# Designing a minibinder against a MoaD-related protein

The target is a molybdopterin cofactor biosynthesis MoaD-related C-terminal domain-containing protein from Chloroflexota.

Target sequence: MAEPVHREWIQRGIPLKLFRDYLIDLGGSLAADGDVEGPGWQAHLERVEDFQIGSVRVGQVHVEIEGQSETLDALLSQLEKKLLRAGA

Starting binder: ENEEDEAYPLAQQKGIEIYRHENKIAVLMPKEYFNEFKREIGSSPKIKYAVDEENGVVLFEVNREIFLRVLRFLRKKFGEEIDELLEILQ

This is the structural model for those sequences.
């Protein structure tokens, strides 16, 4: 009936492991390599080529999250708060 | 070097990204914000920076004194919207 919503972006400045931990904190469970599954959503995470600027190298993670619109809105709102505190 | 070759993320908000790189703080922000910052602090402290034109961002490493000026700039620019970022960095 309702089609899943798909969100996709490149997240800079966070290790893949930490991003996965954030999703697990938000209700996910580790599934196949790179995937985290939660109630009404599934995320695929993949480390991609680093962002290089000057002498600084910054990690990048390709993120794909699929789920029902209401579920993703709530998830991404909380994830945004986690990302604000990256490294804390 | 540290155990990871990449800069360590400390916080990010409003397009501002703060990292630790080789025991220094690195600030990444949109080029527009950096130009505003430079206008505000003047030419007195020279700031060494790198530009990525494709993404429209600037990265610069700061000492502690210049970092505090960055935080004051951000508070002036964004008001209370940036308070969460500032709390994390204190």

All structures and binding outcomes here are computational predictions, and none has been measured.

## Candidate 1

What happens with phenylalanine in place of the binder's Gln13, which rests on target Leu84, and isoleucine in place of Asn55, which grazes target Phe51?

Predicted affinity decreases, so the starting design remains the incumbent, the best so far. Ile55 lies against target Arg12 and Phe51, but Phe13 finds no steady partner. Losing the Leu84 contact may outweigh the gain.

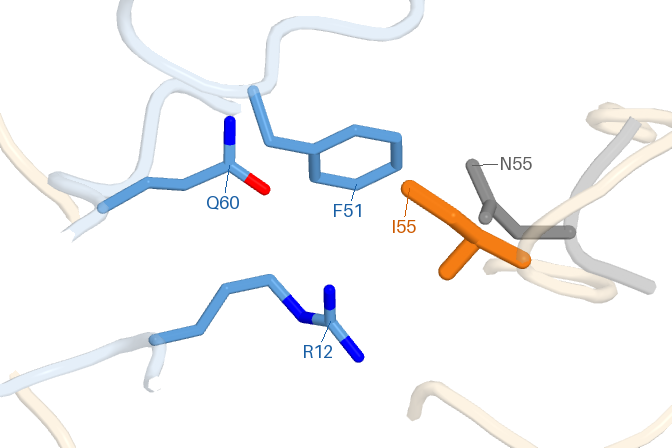
Isoleucine (orange) in place of binder Asn55 (gray), with target Arg12, Phe51 and Gln60 (blue). The close-ups each come from a single predicted structure, whose polar contacts are dashed; the description keeps to bonds found in a majority of the models.

## Candidate 2

Binder Glu17 forms a salt bridge with target Arg12. What does aspartate in its place do?

The modelled interaction gets weaker, and no reliable pose emerges. Aspartate keeps the charge but is one carbon shorter, so it may reach the arginine less comfortably.

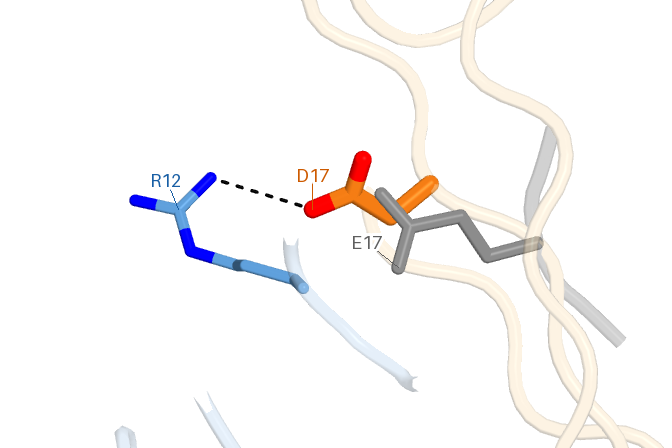
Aspartate in place of binder Glu17, with target Arg12.

## Candidate 3

Binder Gln12 hydrogen-bonds to target Gln11 and the Arg12 backbone, while binder Tyr19 and Leu28 touch target Val58 and Phe51, respectively. What follows from arginine in place of Gln12, phenylalanine in place of Tyr19 and glutamate in place of Leu28?

The predicted effect is strongly negative. The binder's placement is uncertain, and although a charge beside Phe51 is a plausible cause, any of the mutations could contribute.

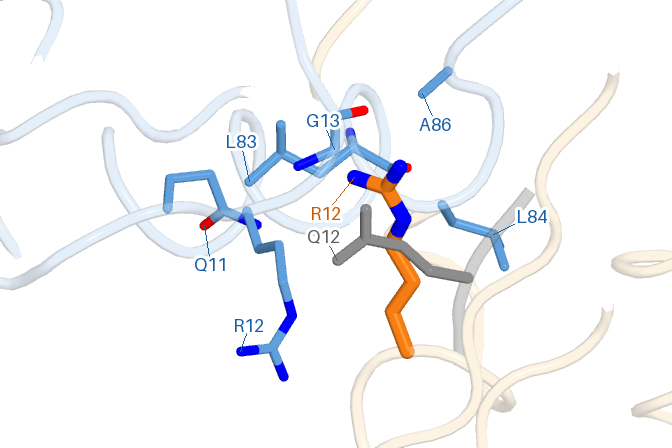
Arginine in place of binder Gln12, overlaid on the incumbent's pose near target Gln11, Arg12 and Leu83.

## Candidate 4

Binder Asp5 pairs with target Arg57, and binder Glu6 pairs with target Arg47 while sitting near the like-charged Asp50. How does this loop fare with asparagine in place of Asp5 and tyrosine in place of Glu6?

The candidate comes out ahead in the prediction and becomes the incumbent. Asn5 makes a backbone hydrogen bond with target Arg57. Tyr6 hydrogen-bonds to target Arg47, Asp50 and Arg57 and also lies against Val58. Relief of charge repulsion and added packing may both help.

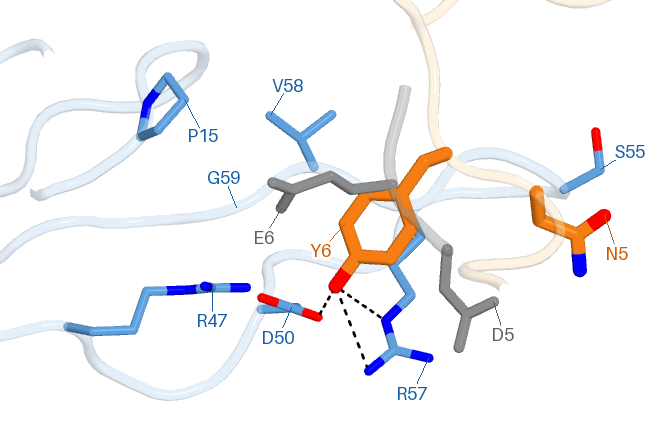
Tyrosine in place of binder Glu6 and asparagine in place of Asp5, with target Arg47, Asp50, Arg57 and Val58.

## Candidate 5

What about arginine in place of the binder's Glu4, which has no steady target contact, and glutamate in place of Ala11, which brushes target Leu84 and Ala86?

Predicted affinity decreases sharply, leaving no dependable pose. A larger, charged residue at position 11 may suit those nonpolar neighbours poorly, though the charge reversal at position 4 could also matter.

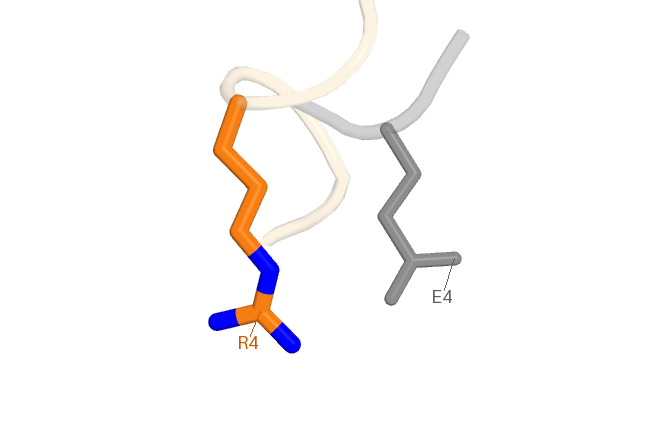
Arginine in place of binder Glu4, overlaid on the incumbent's pose.

## Candidate 6

Binder Tyr8 touches target Gly87 and hydrogen-bonds to its backbone, binder Leu10 skims the target around Leu84 to Ala86, and binder Glu3 has no steady partner. What comes of aspartate in place of Glu3, leucine in place of Tyr8 and phenylalanine in place of Leu10?

Together they are predicted to diminish binding greatly. The complex cannot be modelled with confidence, so the missing hydroxyl and crowding by Phe10 are only possible explanations.

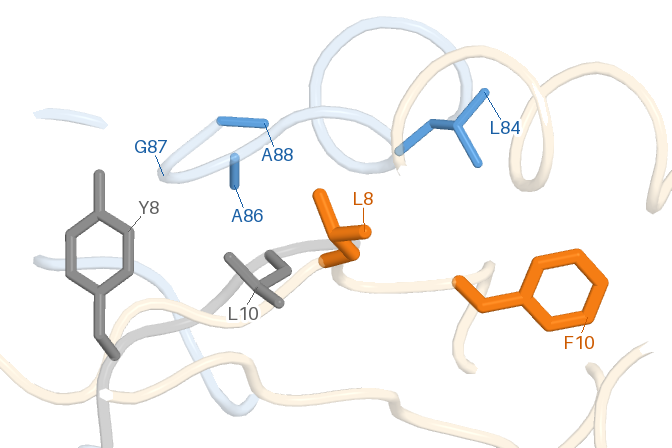
Leucine in place of binder Tyr8 and phenylalanine in place of Leu10, overlaid on the incumbent's pose near target Leu84, Ala86 and Gly87.

## Candidate 7

How does the binder respond to methionine in place of Glu3, which lacks a steady contact, and aspartate in place of Glu61, which grazes target Ser55 and Val56?

It comes out behind in the prediction. Neither new residue engages the target. Contacts appear elsewhere, but binder Leu28 and Leu59 both leave target Ile53, and Leu59 also leaves Val56, suggesting an indirect cost in nonpolar packing.

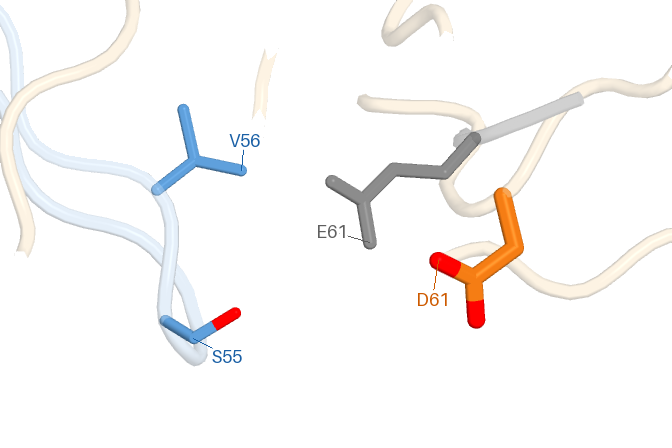
Aspartate in place of binder Glu61, with target Ser55 and Val56.

## Candidate 8

Binder Leu28 sits on a strand against target Arg12, Phe51 and Ile53. What does glutamine in its place do?

The modelled interaction gets much weaker, with no trustworthy pose. This lone mutation suggests that a polar amide is costly to bury against Phe51 and Ile53, whose side chains offer it no hydrogen bonds.

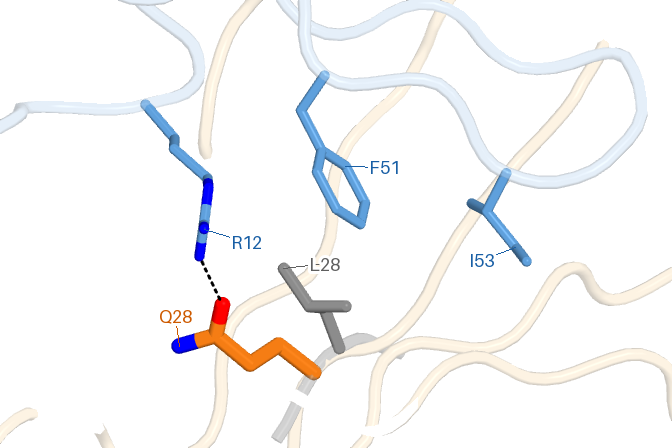
Glutamine in place of binder Leu28, with target Arg12, Phe51 and Ile53.

## Candidate 9

What about isoleucine in place of that same Leu28, together with valine in place of binder Asn55, at the edge of target Phe51?

Predicted affinity increases, and both mutations are carried forward. Val55 settles against Phe51, while Ile28 touches its target neighbours only lightly and binder Tyr8 loses target Gly87. Covering the aromatic ring while keeping position 28 nonpolar may explain the gain.

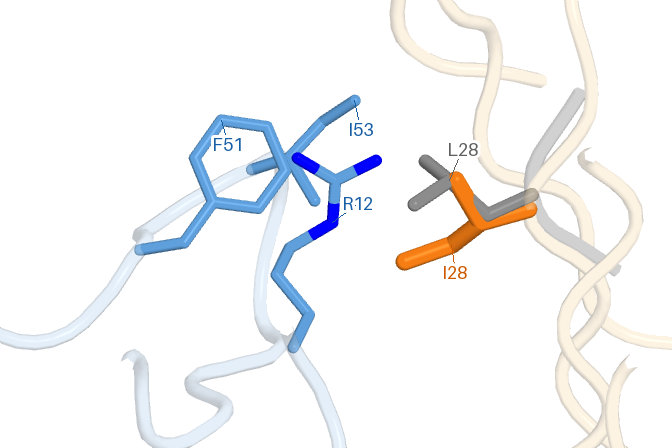
Isoleucine in place of binder Leu28, with target Arg12, Phe51 and Ile53.

## Candidate 10

Binder Ala7 shares a backbone hydrogen bond with target Arg57, and binder Glu61 skims target Ser55 and Val56. What follows from valine in place of Ala7 and arginine in place of Glu61?

This candidate falls far behind in the prediction and cannot be placed reliably. A branched side chain might disturb the close backbone pairing, but its effect cannot be separated from the arginine's.

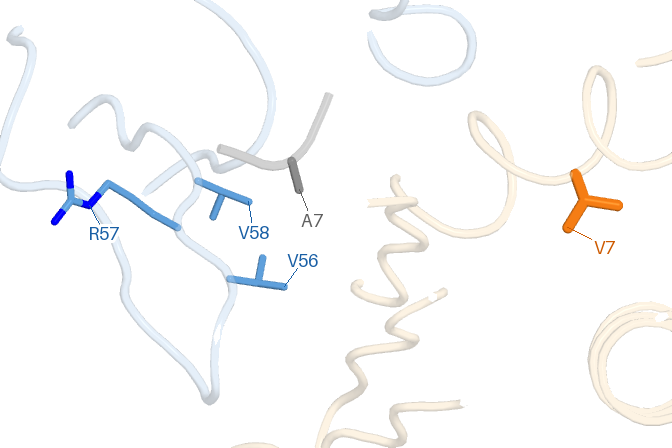
Valine in place of binder Ala7, overlaid on the incumbent's pose near target Val56, Arg57 and Val58.

## Candidate 11

Binder His21 rests on target Val56, whereas binder Gly56 and Arg69 have no steady target partners. What happens with valine in place of His21, aspartate in place of Gly56 and phenylalanine in place of Arg69?

The predicted effect is positive, giving a new incumbent. Val21 keeps the Val56 contact, perhaps as a better nonpolar match, while the other two remain unengaged. Elsewhere, binder Gln12, Tyr19 and Ala50 gain contacts with target Leu83, Gly13 and Ile53, respectively, so the benefit could be indirect.

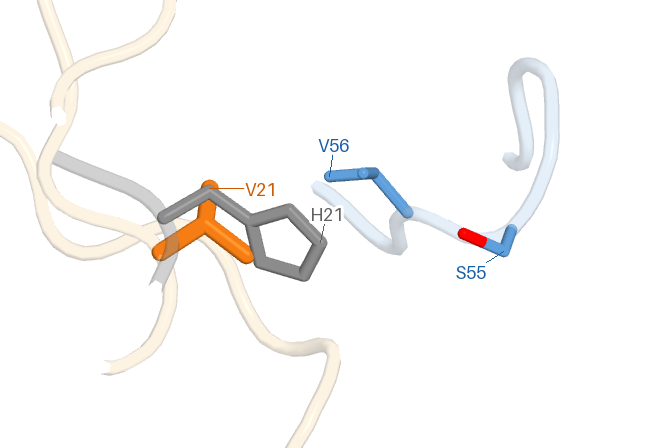
Valine in place of binder His21, with target Ser55 and Val56.

## Candidate 12

Binder Tyr19 lies against target Gly13 and Val58 and hydrogen-bonds to the Gly13 backbone. How does aspartate fare in its place?

It is predicted to diminish binding severely, and no convincing pose results. A short, charged side chain probably cannot replace the ring's broad contact with this uncharged surface.

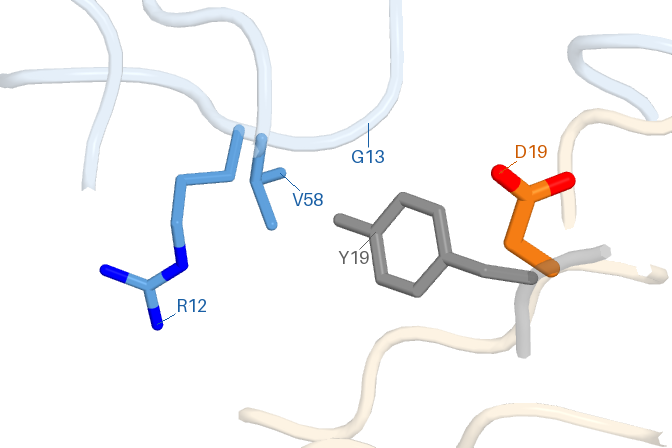
Aspartate in place of binder Tyr19, overlaid on the incumbent's pose near target Arg12, Gly13 and Val58.

## Candidate 13

Binder Leu10 brushes target Leu84 through Gly87, Lys14 grazes target Glu80, and Ala50 sits against target Ile53. What comes of proline in place of Leu10, glutamate in place of Lys14 and serine in place of Ala50?

Predicted affinity decreases steeply, and the pose is uncertain. Each mutation is suspect: proline can disrupt a strand, glutamate may repel Glu80, and serine brings polarity to a nonpolar contact.

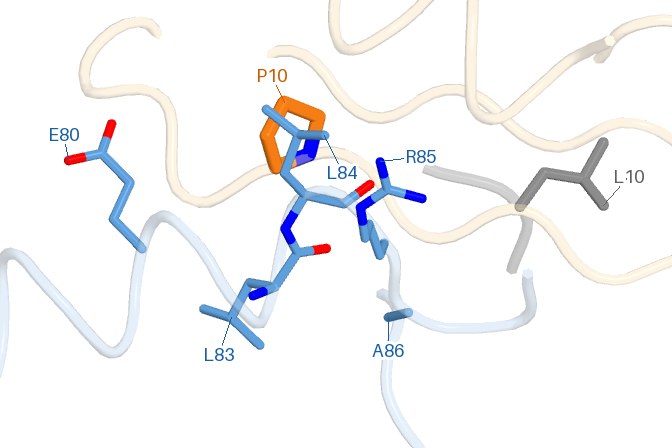
Proline in place of binder Leu10, overlaid on the incumbent's pose near target Leu84, Arg85 and Ala86.

## Candidate 14

Binder Gln12 now touches target Leu83 and hydrogen-bonds to target Gln11 and the backbones of Arg12, Gly13 and Leu84. What does tyrosine in its place do?

The mutation is predicted to boost binding and joins the incumbent. Tyr12 keeps the bond to the Arg12 backbone, nestles against target Ile14, Leu83 and Ala86, and pairs its backbone with Leu83. Binder Leu10 also gains backbone hydrogen bonds with target Ala86 and Gly87. The ring likely fills a nonpolar hollow while its hydroxyl preserves a polar link.

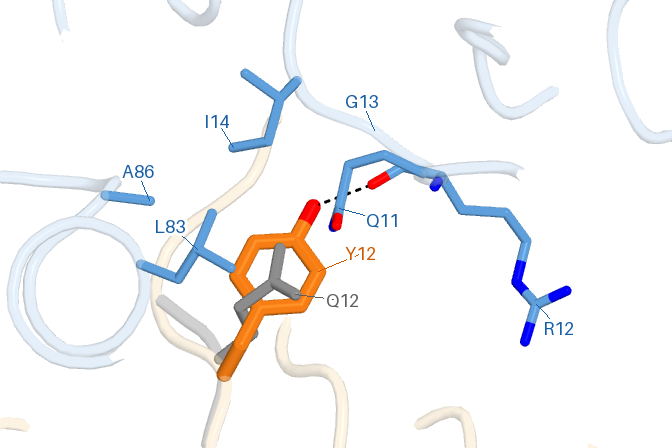
Tyrosine in place of binder Gln12, with target Arg12, Ile14, Leu83 and Ala86.

## Candidate 15

Binder Tyr19 covers target Gly13 and Val58, Val55 meets target Phe51, and Glu84 leans on target Leu84. What about alanine in place of Tyr19, threonine in place of Val55 and leucine in place of Glu84?

The modelled interaction gets far weaker. Ala19 has no steady partner, and the binder's Thr55 and Leu84 make only glancing contacts. Thinner packing at all three sites is the likely cost.

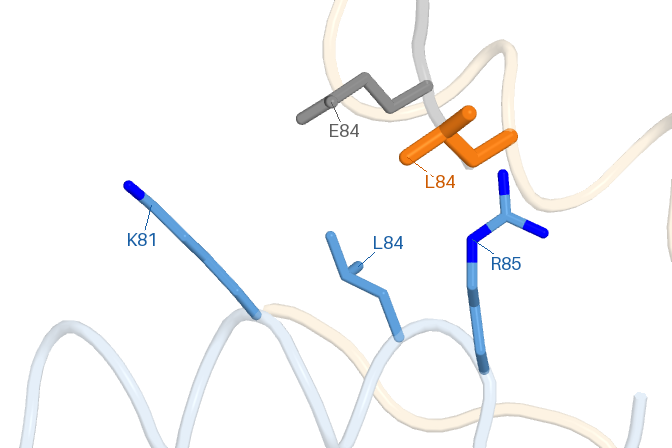
Leucine in place of binder Glu84, with target Lys81, Leu84 and Arg85.

## Candidate 16

Binder Tyr12 sits among target Ile14, Leu83 and Ala86, Asp52 touches target Phe51 and Ile53, and Ile88 meets target Leu84 and Arg85. What follows from histidine in place of Tyr12, methionine in place of Asp52 and phenylalanine in place of Ile88?

The predicted effect is heavily negative. His12 hydrogen-bonds to target Gln11 but lacks tyrosine's packing, Met52 keeps the same partners, and Phe88 shifts to target Ala88. The losses at positions 12 and 88 seem the likelier causes.

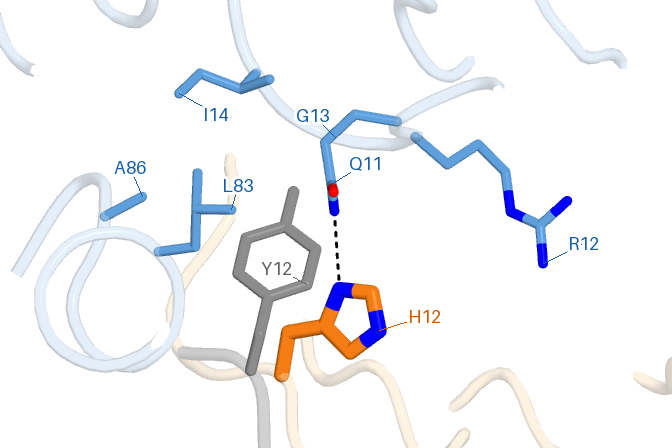
Histidine in place of binder Tyr12, with target Gln11, Ile14, Leu83 and Ala86.

## Candidate 17

Binder Glu3 and Glu17 form salt bridges with target Arg57 and Arg12, respectively, and binder Val51 skims target Ile53. What happens with aspartate in place of each glutamate and alanine in place of Val51?

The candidate comes out far behind in the prediction. Both salt bridges survive, yet binder Tyr12 loses target Arg12 and Ile14, and binder Leu10 loses its bond to target Gly87. Shorter side chains may pull the binder out of position, though the contacts do not establish this.

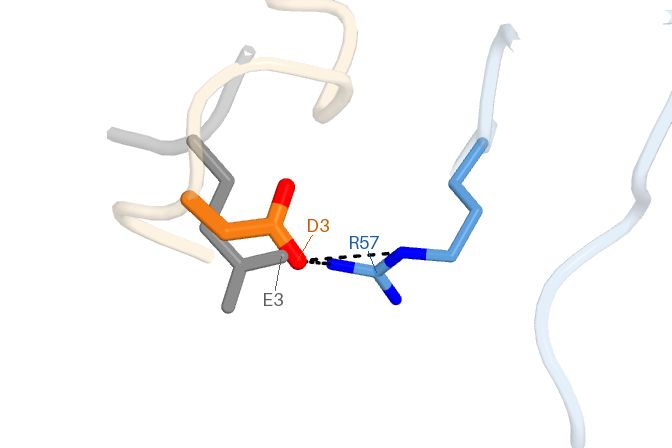
Aspartate in place of binder Glu3, with target Arg57.

## Candidate 18

Binder Ala11 grazes target Leu83 and Leu84, Tyr12 occupies the hollow by target Ile14, and Leu59 spans target Ile53 and Val56. What comes of glycine in place of Ala11, glutamine in place of Tyr12 and valine in place of Leu59?

Predicted affinity decreases greatly. Gln12 hydrogen-bonds to target Gln11 and Arg12 without replacing the ring's packing, Val59 trades target Ile53 for Phe51, and Gly11 only brushes Leu84. Lost packing and a more flexible strand may both contribute.

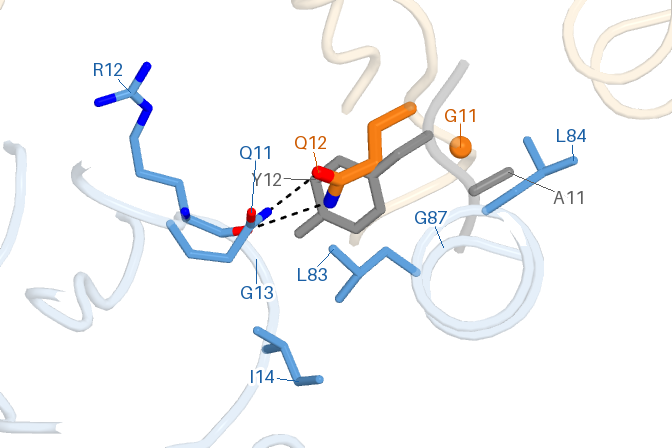
Glutamine in place of binder Tyr12 and glycine in place of Ala11, with target Gln11, Arg12, Ile14 and Leu84.

## What this target wants from a binder

Candidate 14 is the best design overall, far ahead of the start in the prediction and with a confidently modelled interface. It carries the new residues Asn5, Tyr6, Tyr12, Val21, Ile28, Val55, Asp56 and Phe69.

Final binder: ENEENYAYPLAYQKGIEIYRVENKIAVIMPKEYFNEFKREIGSSPKIKYAVDEEVDVVLFEVNREIFLFVLRFLRKKFGEEIDELLEILQ

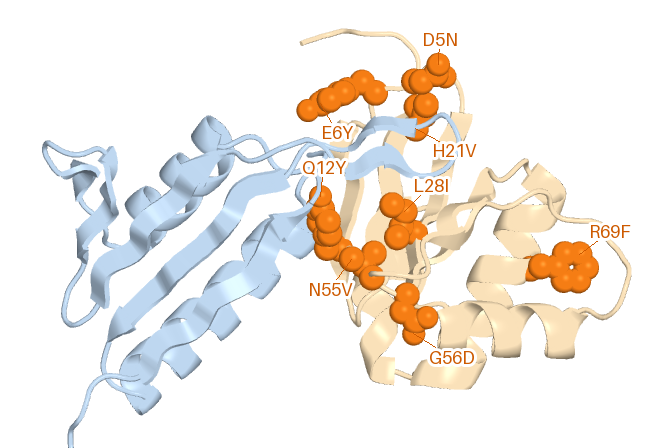
The final complex, with the target pale blue, the binder pale orange and side chains that differ from the start as orange spheres.

The predictions favor mostly nonpolar cover for target Phe51, Ile53 and Val56, supplied by binder Val21, Ala50, Val55, Val57 and Leu59, with an aliphatic residue at 28. They also favor tyrosine at binder position 12, against target Ile14, Leu83 and Ala86, and at 19, against target Gly13 and Val58.

Around this core, binder Asn5 and Ala7 pair their backbones with target Arg57, on which binder Tyr6 rests, and binder Leu10 pairs with target Ala86 and Gly87. Glutamates at binder positions 3 and 17 reach target Arg57 and Arg12, while binder Gln13, Glu84, Leu85 and Ile88 surround target Leu84.

The clearest things to avoid, each predicted to weaken binding on its own, are glutamine at binder position 28 and aspartate at 17 or 19. Added bulk at 7, proline at 10 and charge at 11 also look unfavorable, but appear only alongside other mutations.